# Shaping a minibinder for the PLK4 POLO box domain

The POLO box domain of the serine/threonine-protein kinase PLK4 from Aedes aegypti presents a mix of oily side chains, exposed backbone and charges. A binder has to displace water from this surface while making up for the hydrogen bonds that water provides.

Target sequence: AMKKCTIAGVGTAVQLSQGVVQVQFLDGATLSLIPIEQGGGVTFSPAVGSPLQHYSTQDNDALLPASLREKIGQMPAILRELNA

Starting minibinder, 86 residues: MNYDFEAIAAGFPGVSLIERNKNYNAGILIANAVLEDPEIAKRKVKIILSKLKTDEARELFKAYAVAEVREQENPDEDFIKFVESQ

Structure prediction before any mutation:
Amino acid sequence: AMKKCTIAGVGTAVQLSQGVVQVQFLDGATLSLIPIEQGGGVTFSPAVGSPLQHYSTQDNDALLPASLREKIGQMPAILRELNA
Amino acid sequence: MNYDFEAIAAGFPGVSLIERNKNYNAGILIANAVLEDPEIAKRKVKIILSKLKTDEARELFKAYAVAEVREQENPDEDFIKFVESQ
């Protein structure tokens, strides 16, 4: 991992050398942002043991699960902290 | 930081939640790449622009990339002009 941070009340985030950002949330959810060069999109697991689901940049926001939309909403602050 | 992720995104309302976050992350990565080698960063900009599917997404990415470079201690003005010319 190239960069790593722990955000109180949220979880742990890492940015790998190829630019994938992975977040392990305290509630068990996981989210990965895939760089645009590598096809883009996100992978998301809403809970420990839940399978990973893939969502693209073309998916309608209204059709995204509420849990995913909540985690995506936290990403700007997480990305800023990783770059701090 | 001197700019607002949400304020920039507000200018591009047709870009999805997932795509705006990816464009933001891409801008951060470009700004980091400029610090290492501006010529490699230019090539990465072209690759990213070729992968984005709408003009609105391309302009959002460019806005984030320029904003991130301008946050640097000694912003590379030639690189900013390059991005804006794309």

All structures and outcomes here are model predictions, untested by experiment. Each mutant carries substitutions in the template, the leading binder so far, and is compared with it.

## 1. Position 24

What does Y to F at position 24 do, given that the tyrosine lies against target P76 and L79 and hydrogen-bonds to target R80?

Computed binding holds steady, and the template stays. Phenylalanine loses the hydrogen bond but touches all three residues, suggesting that the ring matters more than the hydroxyl.

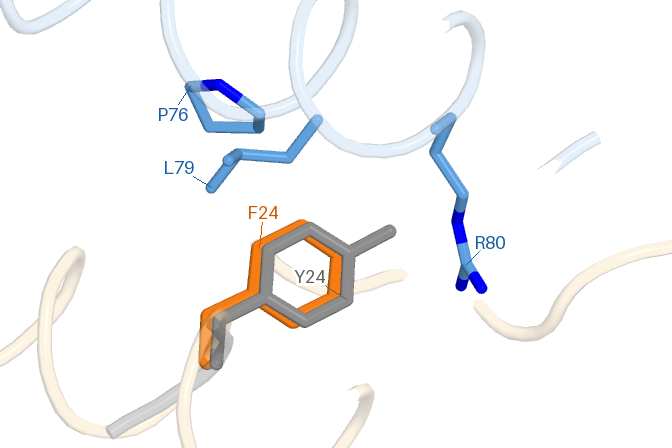
Y to F at position 24 (old side chain gray, new orange), with target P76, L79 and R80 in blue. The close-ups each come from a single predicted structure, whose polar contacts are dashed; the text follows the consensus of the predictions, so the two can differ.

## 2. Position 53

Binder K53, in a loop, only grazes target Q58. What follows from K to L at position 53?

The mutant severely underperforms in silico and is dropped. It cannot be placed reliably on the target, a result that the lysine's marginal contact does not explain.

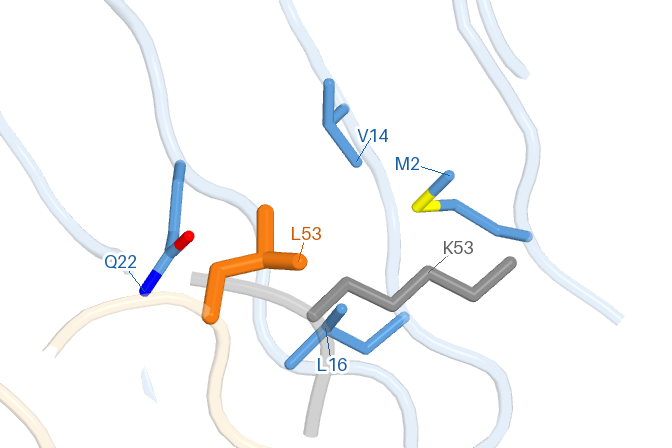
K to L at position 53, with the old binder overlaid on the new pose near target M2, V14, L16 and Q22.

## 3. Position 32

How does N to Y at position 32 fare, where asparagine just brushes target K3 and N83?

The modelled interface is about as good as before, so asparagine stays. The ring rests on target N83, while gains and losses elsewhere may cancel.

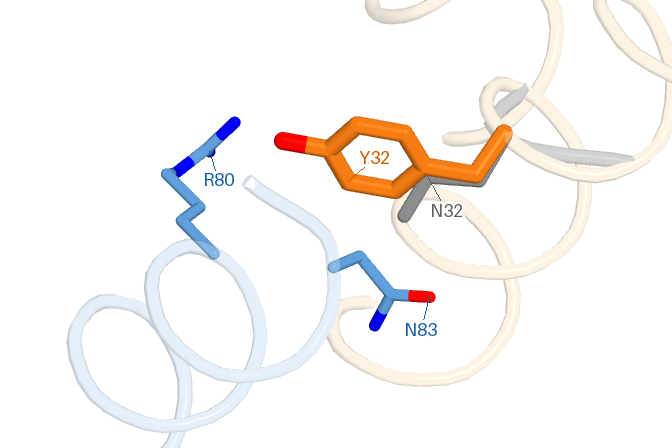
N to Y at position 32, overlaid on the new pose beside target R80 and N83.

## 4. Position 1

Binder M1 leans on target R80. What comes of M to W at position 1?

Predicted binding hardly moves, and the template is kept. Tryptophan finds no lasting partner, so the methionine's contact appears dispensable.

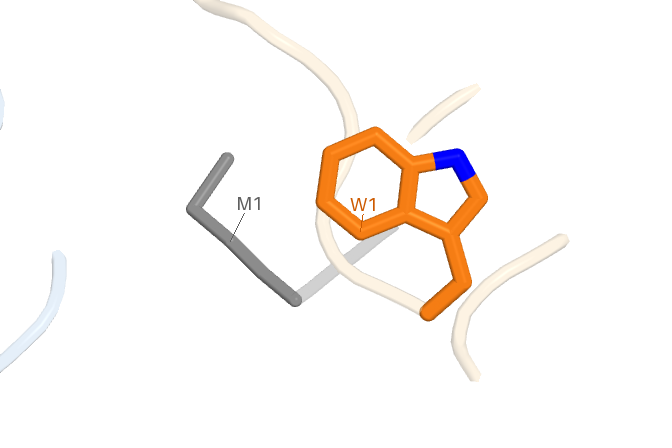
M to W at position 1, overlaid on the new pose, with no target residue nearby.

## 5. Positions 23 and 52

Binder N23 skims target I36, and binder L52 sits against it. What about N to M at position 23 with L to F at position 52?

The pair is computed to be unfavorable and is discarded. Both positions keep their contacts, and binder K44 gains a salt bridge to target E37. The contacts do not explain the decline, and neither substitution can be singled out.

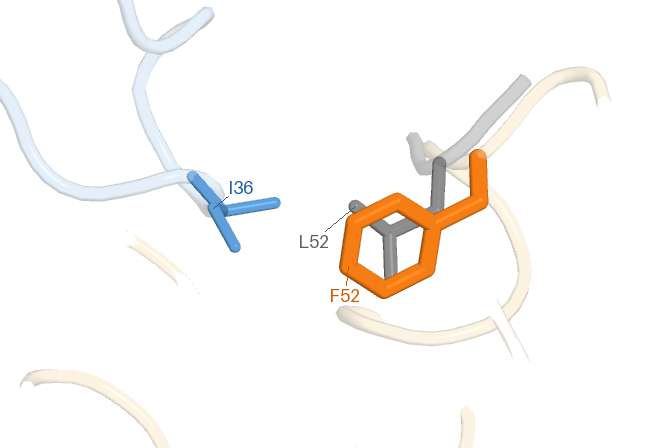
L to F at position 52, beside target I36.

## 6. Position 18

Binder I18, in helix 2, nestles among target G41, V42, Y55, S56, T57, L64 and I72. How does I to V at position 18 perform?

Computed binding goes down sharply, so isoleucine stays. No dependable bound arrangement emerges. Valine is just one carbon smaller, which suggests that this pocket needs filling completely.

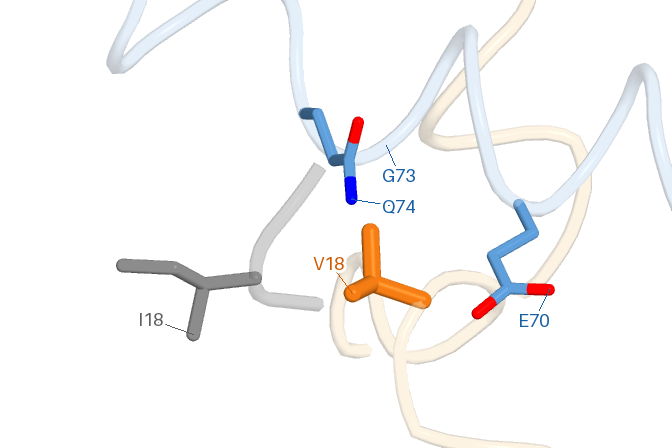
I to V at position 18, overlaid on the new pose near target E70, G73 and Q74.

## 7. Position 22

Binder K22 touches target I34, I36, G40 and G41, hydrogen-bonding to the backbone of I34 and G41. What happens with K to H at position 22?

The mutant is predicted to bind far more tightly and becomes the template. Histidine keeps those bonds and reaches target L33 and T57. Binder E19 and N21 also gain hydrogen bonds, to target Q58 and I72 respectively. A largely neutral ring is probably easier to bury here than a charged amine.

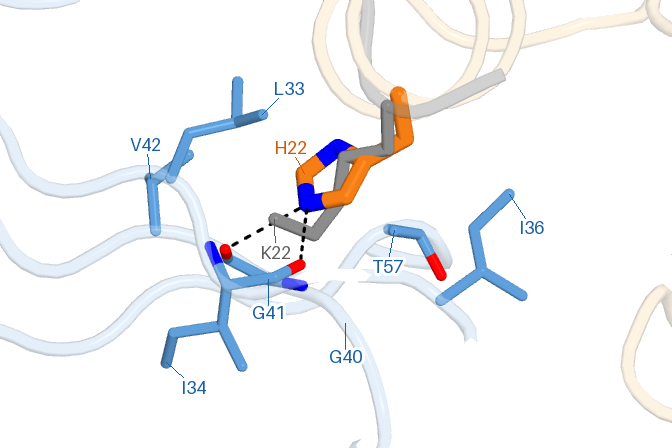
K to H at position 22, among target L33, I34, I36, G40, G41 and T57.

## 8. Positions 21 and 22

Binder N21 hydrogen-bonds to the backbone of target I72, and binder H22 lies between target L33, I36 and T57. What results from N to K at position 21 with H to A at position 22?

The modelled interface deteriorates badly, and both are rejected. No credible pose remains. Alanine may leave a cavity and lysine may bury a charge, but their effects cannot be separated.

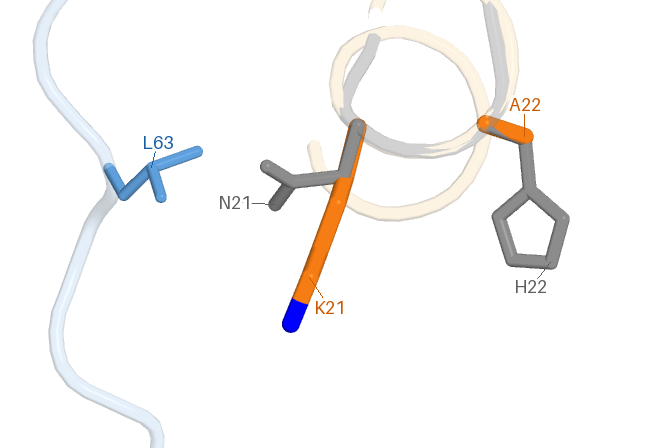
N to K at position 21 and H to A at position 22, overlaid on the new pose near target L63.

## 9. Positions 19 and 28

Binder E19 meets target T57 and Q58, while binder I28 covers target L79 and N83. How does E to S at position 19 fare with I to E at position 28?

Much weaker binding is predicted, so the template stands. The mutant's placement is uncertain. A carboxylate against oily target L79 is a plausible cause, though the shorter serine could contribute.

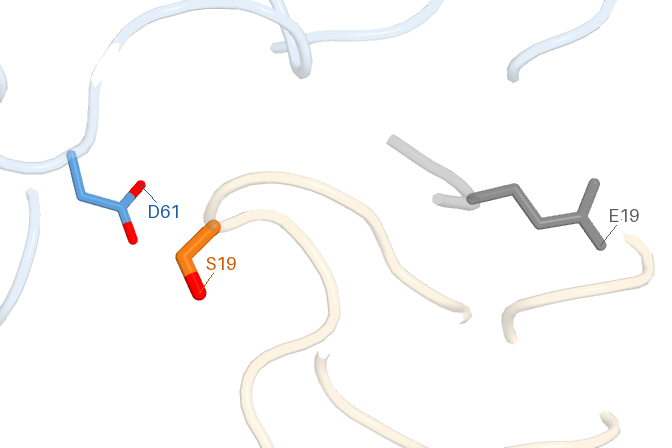
E to S at position 19, overlaid on the new pose near target D61.

## 10. Position 2

Binder N2 has no stable contact with the target. What does N to L at position 2 bring?

It probably underperforms in silico and is set aside. Leucine finds no partner either. Binder E19 and N21 lose their hydrogen bonds to the target, with no evident local cause.

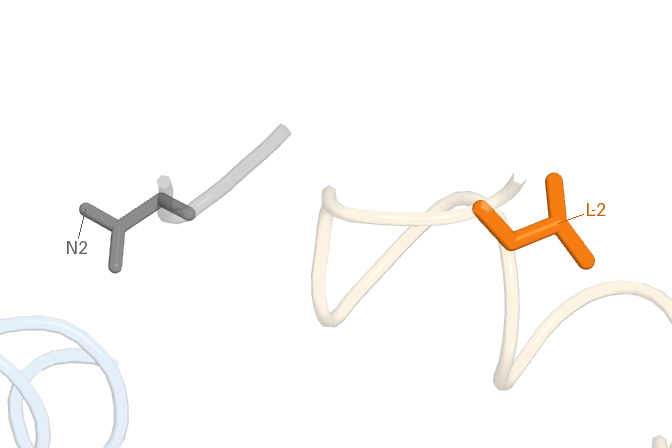
N to L at position 2, overlaid on the new pose, with no target residue in range.

## 11. Position 1

What is the effect of M to E at position 1, where methionine rests against target R80?

Computed binding goes down, and methionine is retained. Glutamate forms no steady salt bridge with that arginine. Tryptophan gives up the same contact harmlessly, so the cost may lie in the added charge or in hydrogen bonds lost at binder E19 and N21.

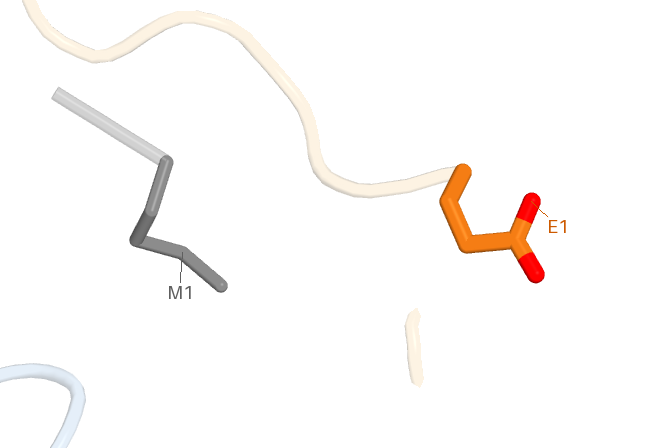
M to E at position 1, overlaid on the new pose, with no target residue close by.

## 12. Positions 21 and 29

Binder N21 bonds to the backbone of target I72, and binder L29 scarcely reaches target Q15 and N83. What about N to L at position 21 with L to Q at position 29?

The modelled interface improves, making this mutant the template. Leucine trades the hydrogen bond for nonpolar contact with target L33, I72 and M75, while glutamine hydrogen-bonds to target Q15 and N83. Each seems to match its surroundings, but the credit belongs to the pair.

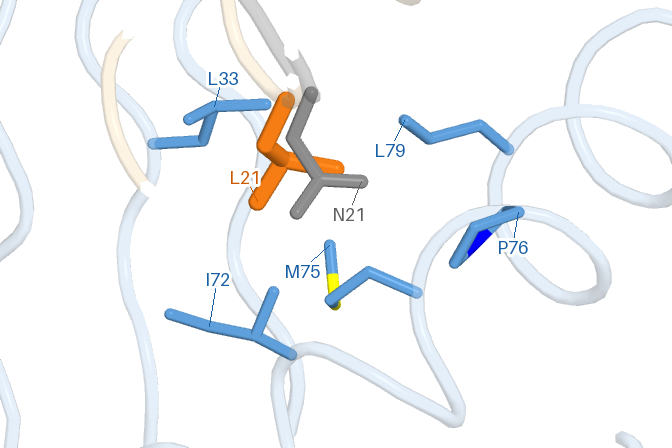
N to L at position 21, facing target L33, I72, M75, P76 and L79.

## 13. Position 22

Binder H22 touches target L33, I36, G40, G41 and T57 and bonds to the target's backbone. How does H to M at position 22 compare?

It slightly outperforms the template in silico and is carried forward. Methionine keeps these neighbors without the hydrogen bonds, and binder R20 gains a salt bridge to target D61. Filling the space without a charge apparently matters more than bonding to the backbone.

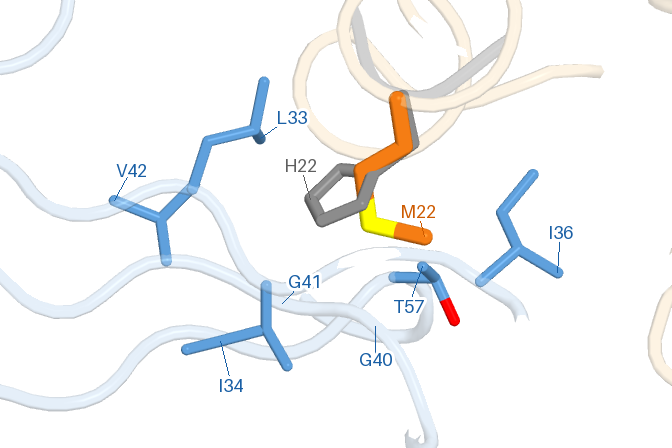
H to M at position 22, among target L33, I36, G40, G41 and T57.

## 14. Position 21

Binder L21 contacts target L33, I72 and M75. What does L to Y at position 21 do?

This mutant is predicted to bind more weakly, so leucine remains. Tyrosine touches target I72 and P76 but loses L33 and M75, probably because its long, polar-tipped ring fits the recess poorly.

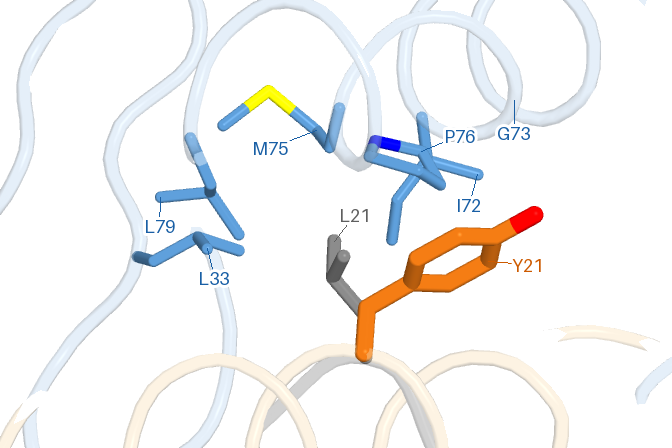
L to Y at position 21, near target L33, I72, M75 and P76.

## 15. Position 68

Binder E68, in helix 4, forms a salt bridge with target R80. What follows from E to Y at position 68?

The substitution is computed to be neutral and is not adopted. Tyrosine lies along the arginine and hydrogen-bonds to it, perhaps offsetting the lost charge pair.

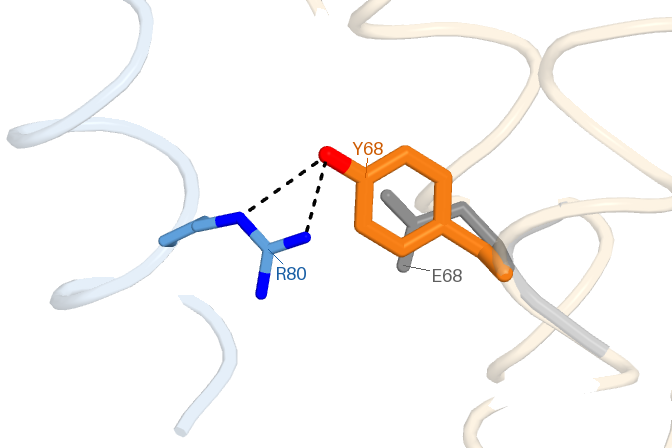
E to Y at position 68, beside target R80.

## 16. Position 51

How does K to Y at position 51 fare, where the helix 3 lysine touches target I36?

Computed binding stays level, and lysine is kept. Tyrosine spans target I36 and E37, but binder I48 lets go of both, so one contact seems to replace another.

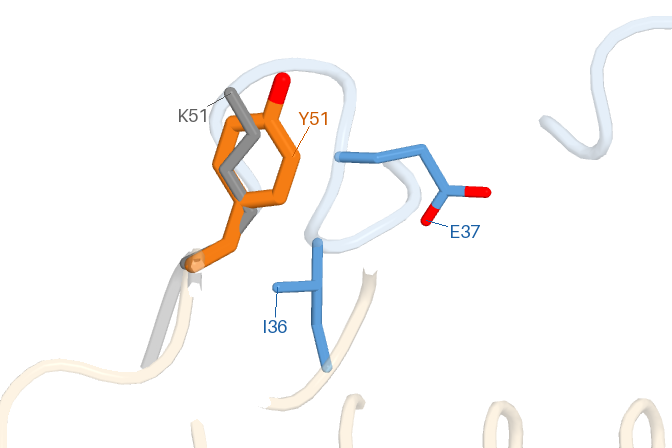
K to Y at position 51, beside target I36 and E37.

## 17. Position 19

Binder E19 now lies against target T57 alone. What comes of E to N at position 19?

Little changes in silico, and the template holds. Asparagine keeps that contact, suggesting that it needs no negative charge.

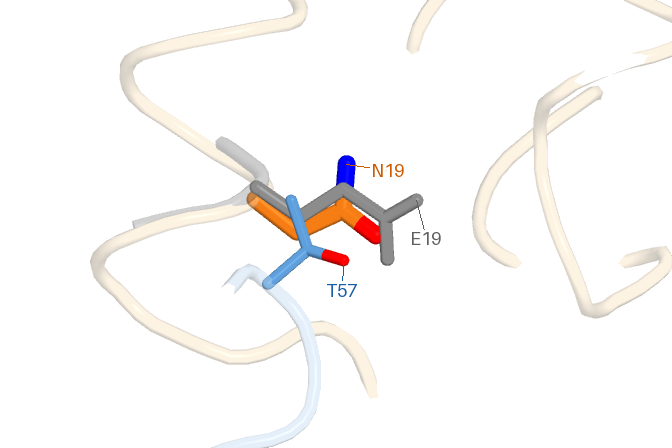
E to N at position 19, beside target T57.

## 18. Position 2

In this template, binder N2 touches target P76. What happens with N to E at position 2?

Predicted binding is about the same, so asparagine stays. Glutamate forms a salt bridge with target R80, but an exposed pair near the chain's end probably gains little over contact with water.

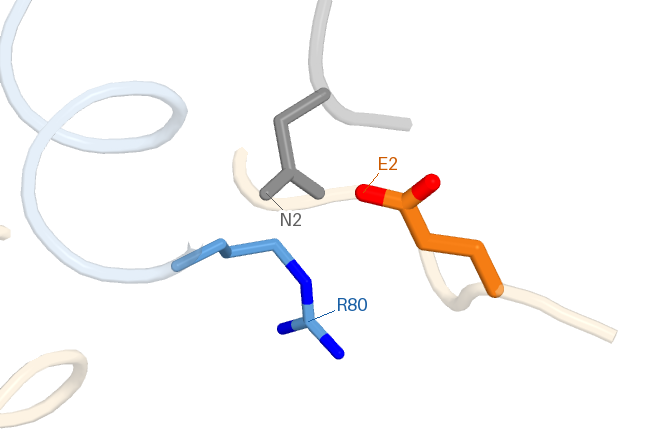
N to E at position 2, overlaid on the new pose beside target R80.

## What the predictions favor

The best design is the mutant from section 13, predicted to bind far more tightly than the start. It carries N to L at position 21, K to M at position 22 and L to Q at position 29.

Final sequence: MNYDFEAIAAGFPGVSLIERLMNYNAGIQIANAVLEDPEIAKRKVKIILSKLKTDEARELFKAYAVAEVREQENPDEDFIKFVESQ

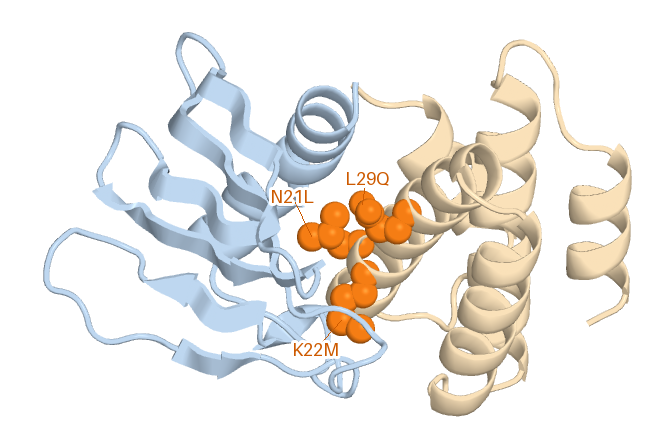
The final complex, with the target pale blue, the binder pale orange and side chains that differ from the start as orange spheres.

Binder helix 2 carries the interface. The predictions favor isoleucine over valine at position 18, and a sizeable, uncharged side chain at 22, with methionine just ahead of histidine. They also favor leucine at 21, against target L33, I72 and M75, together with glutamine at 29, bonding to target Q15 and N83. An aromatic ring at 24 and isoleucine at 28 cover target L79.

Added contacts at the rim, including those to target R80, bring little computed gain. The predictions argue against tyrosine at 21, leucine at 53, glutamate at 1 and, judging only from paired substitutions, charges at 21 or 28 and alanine at 22.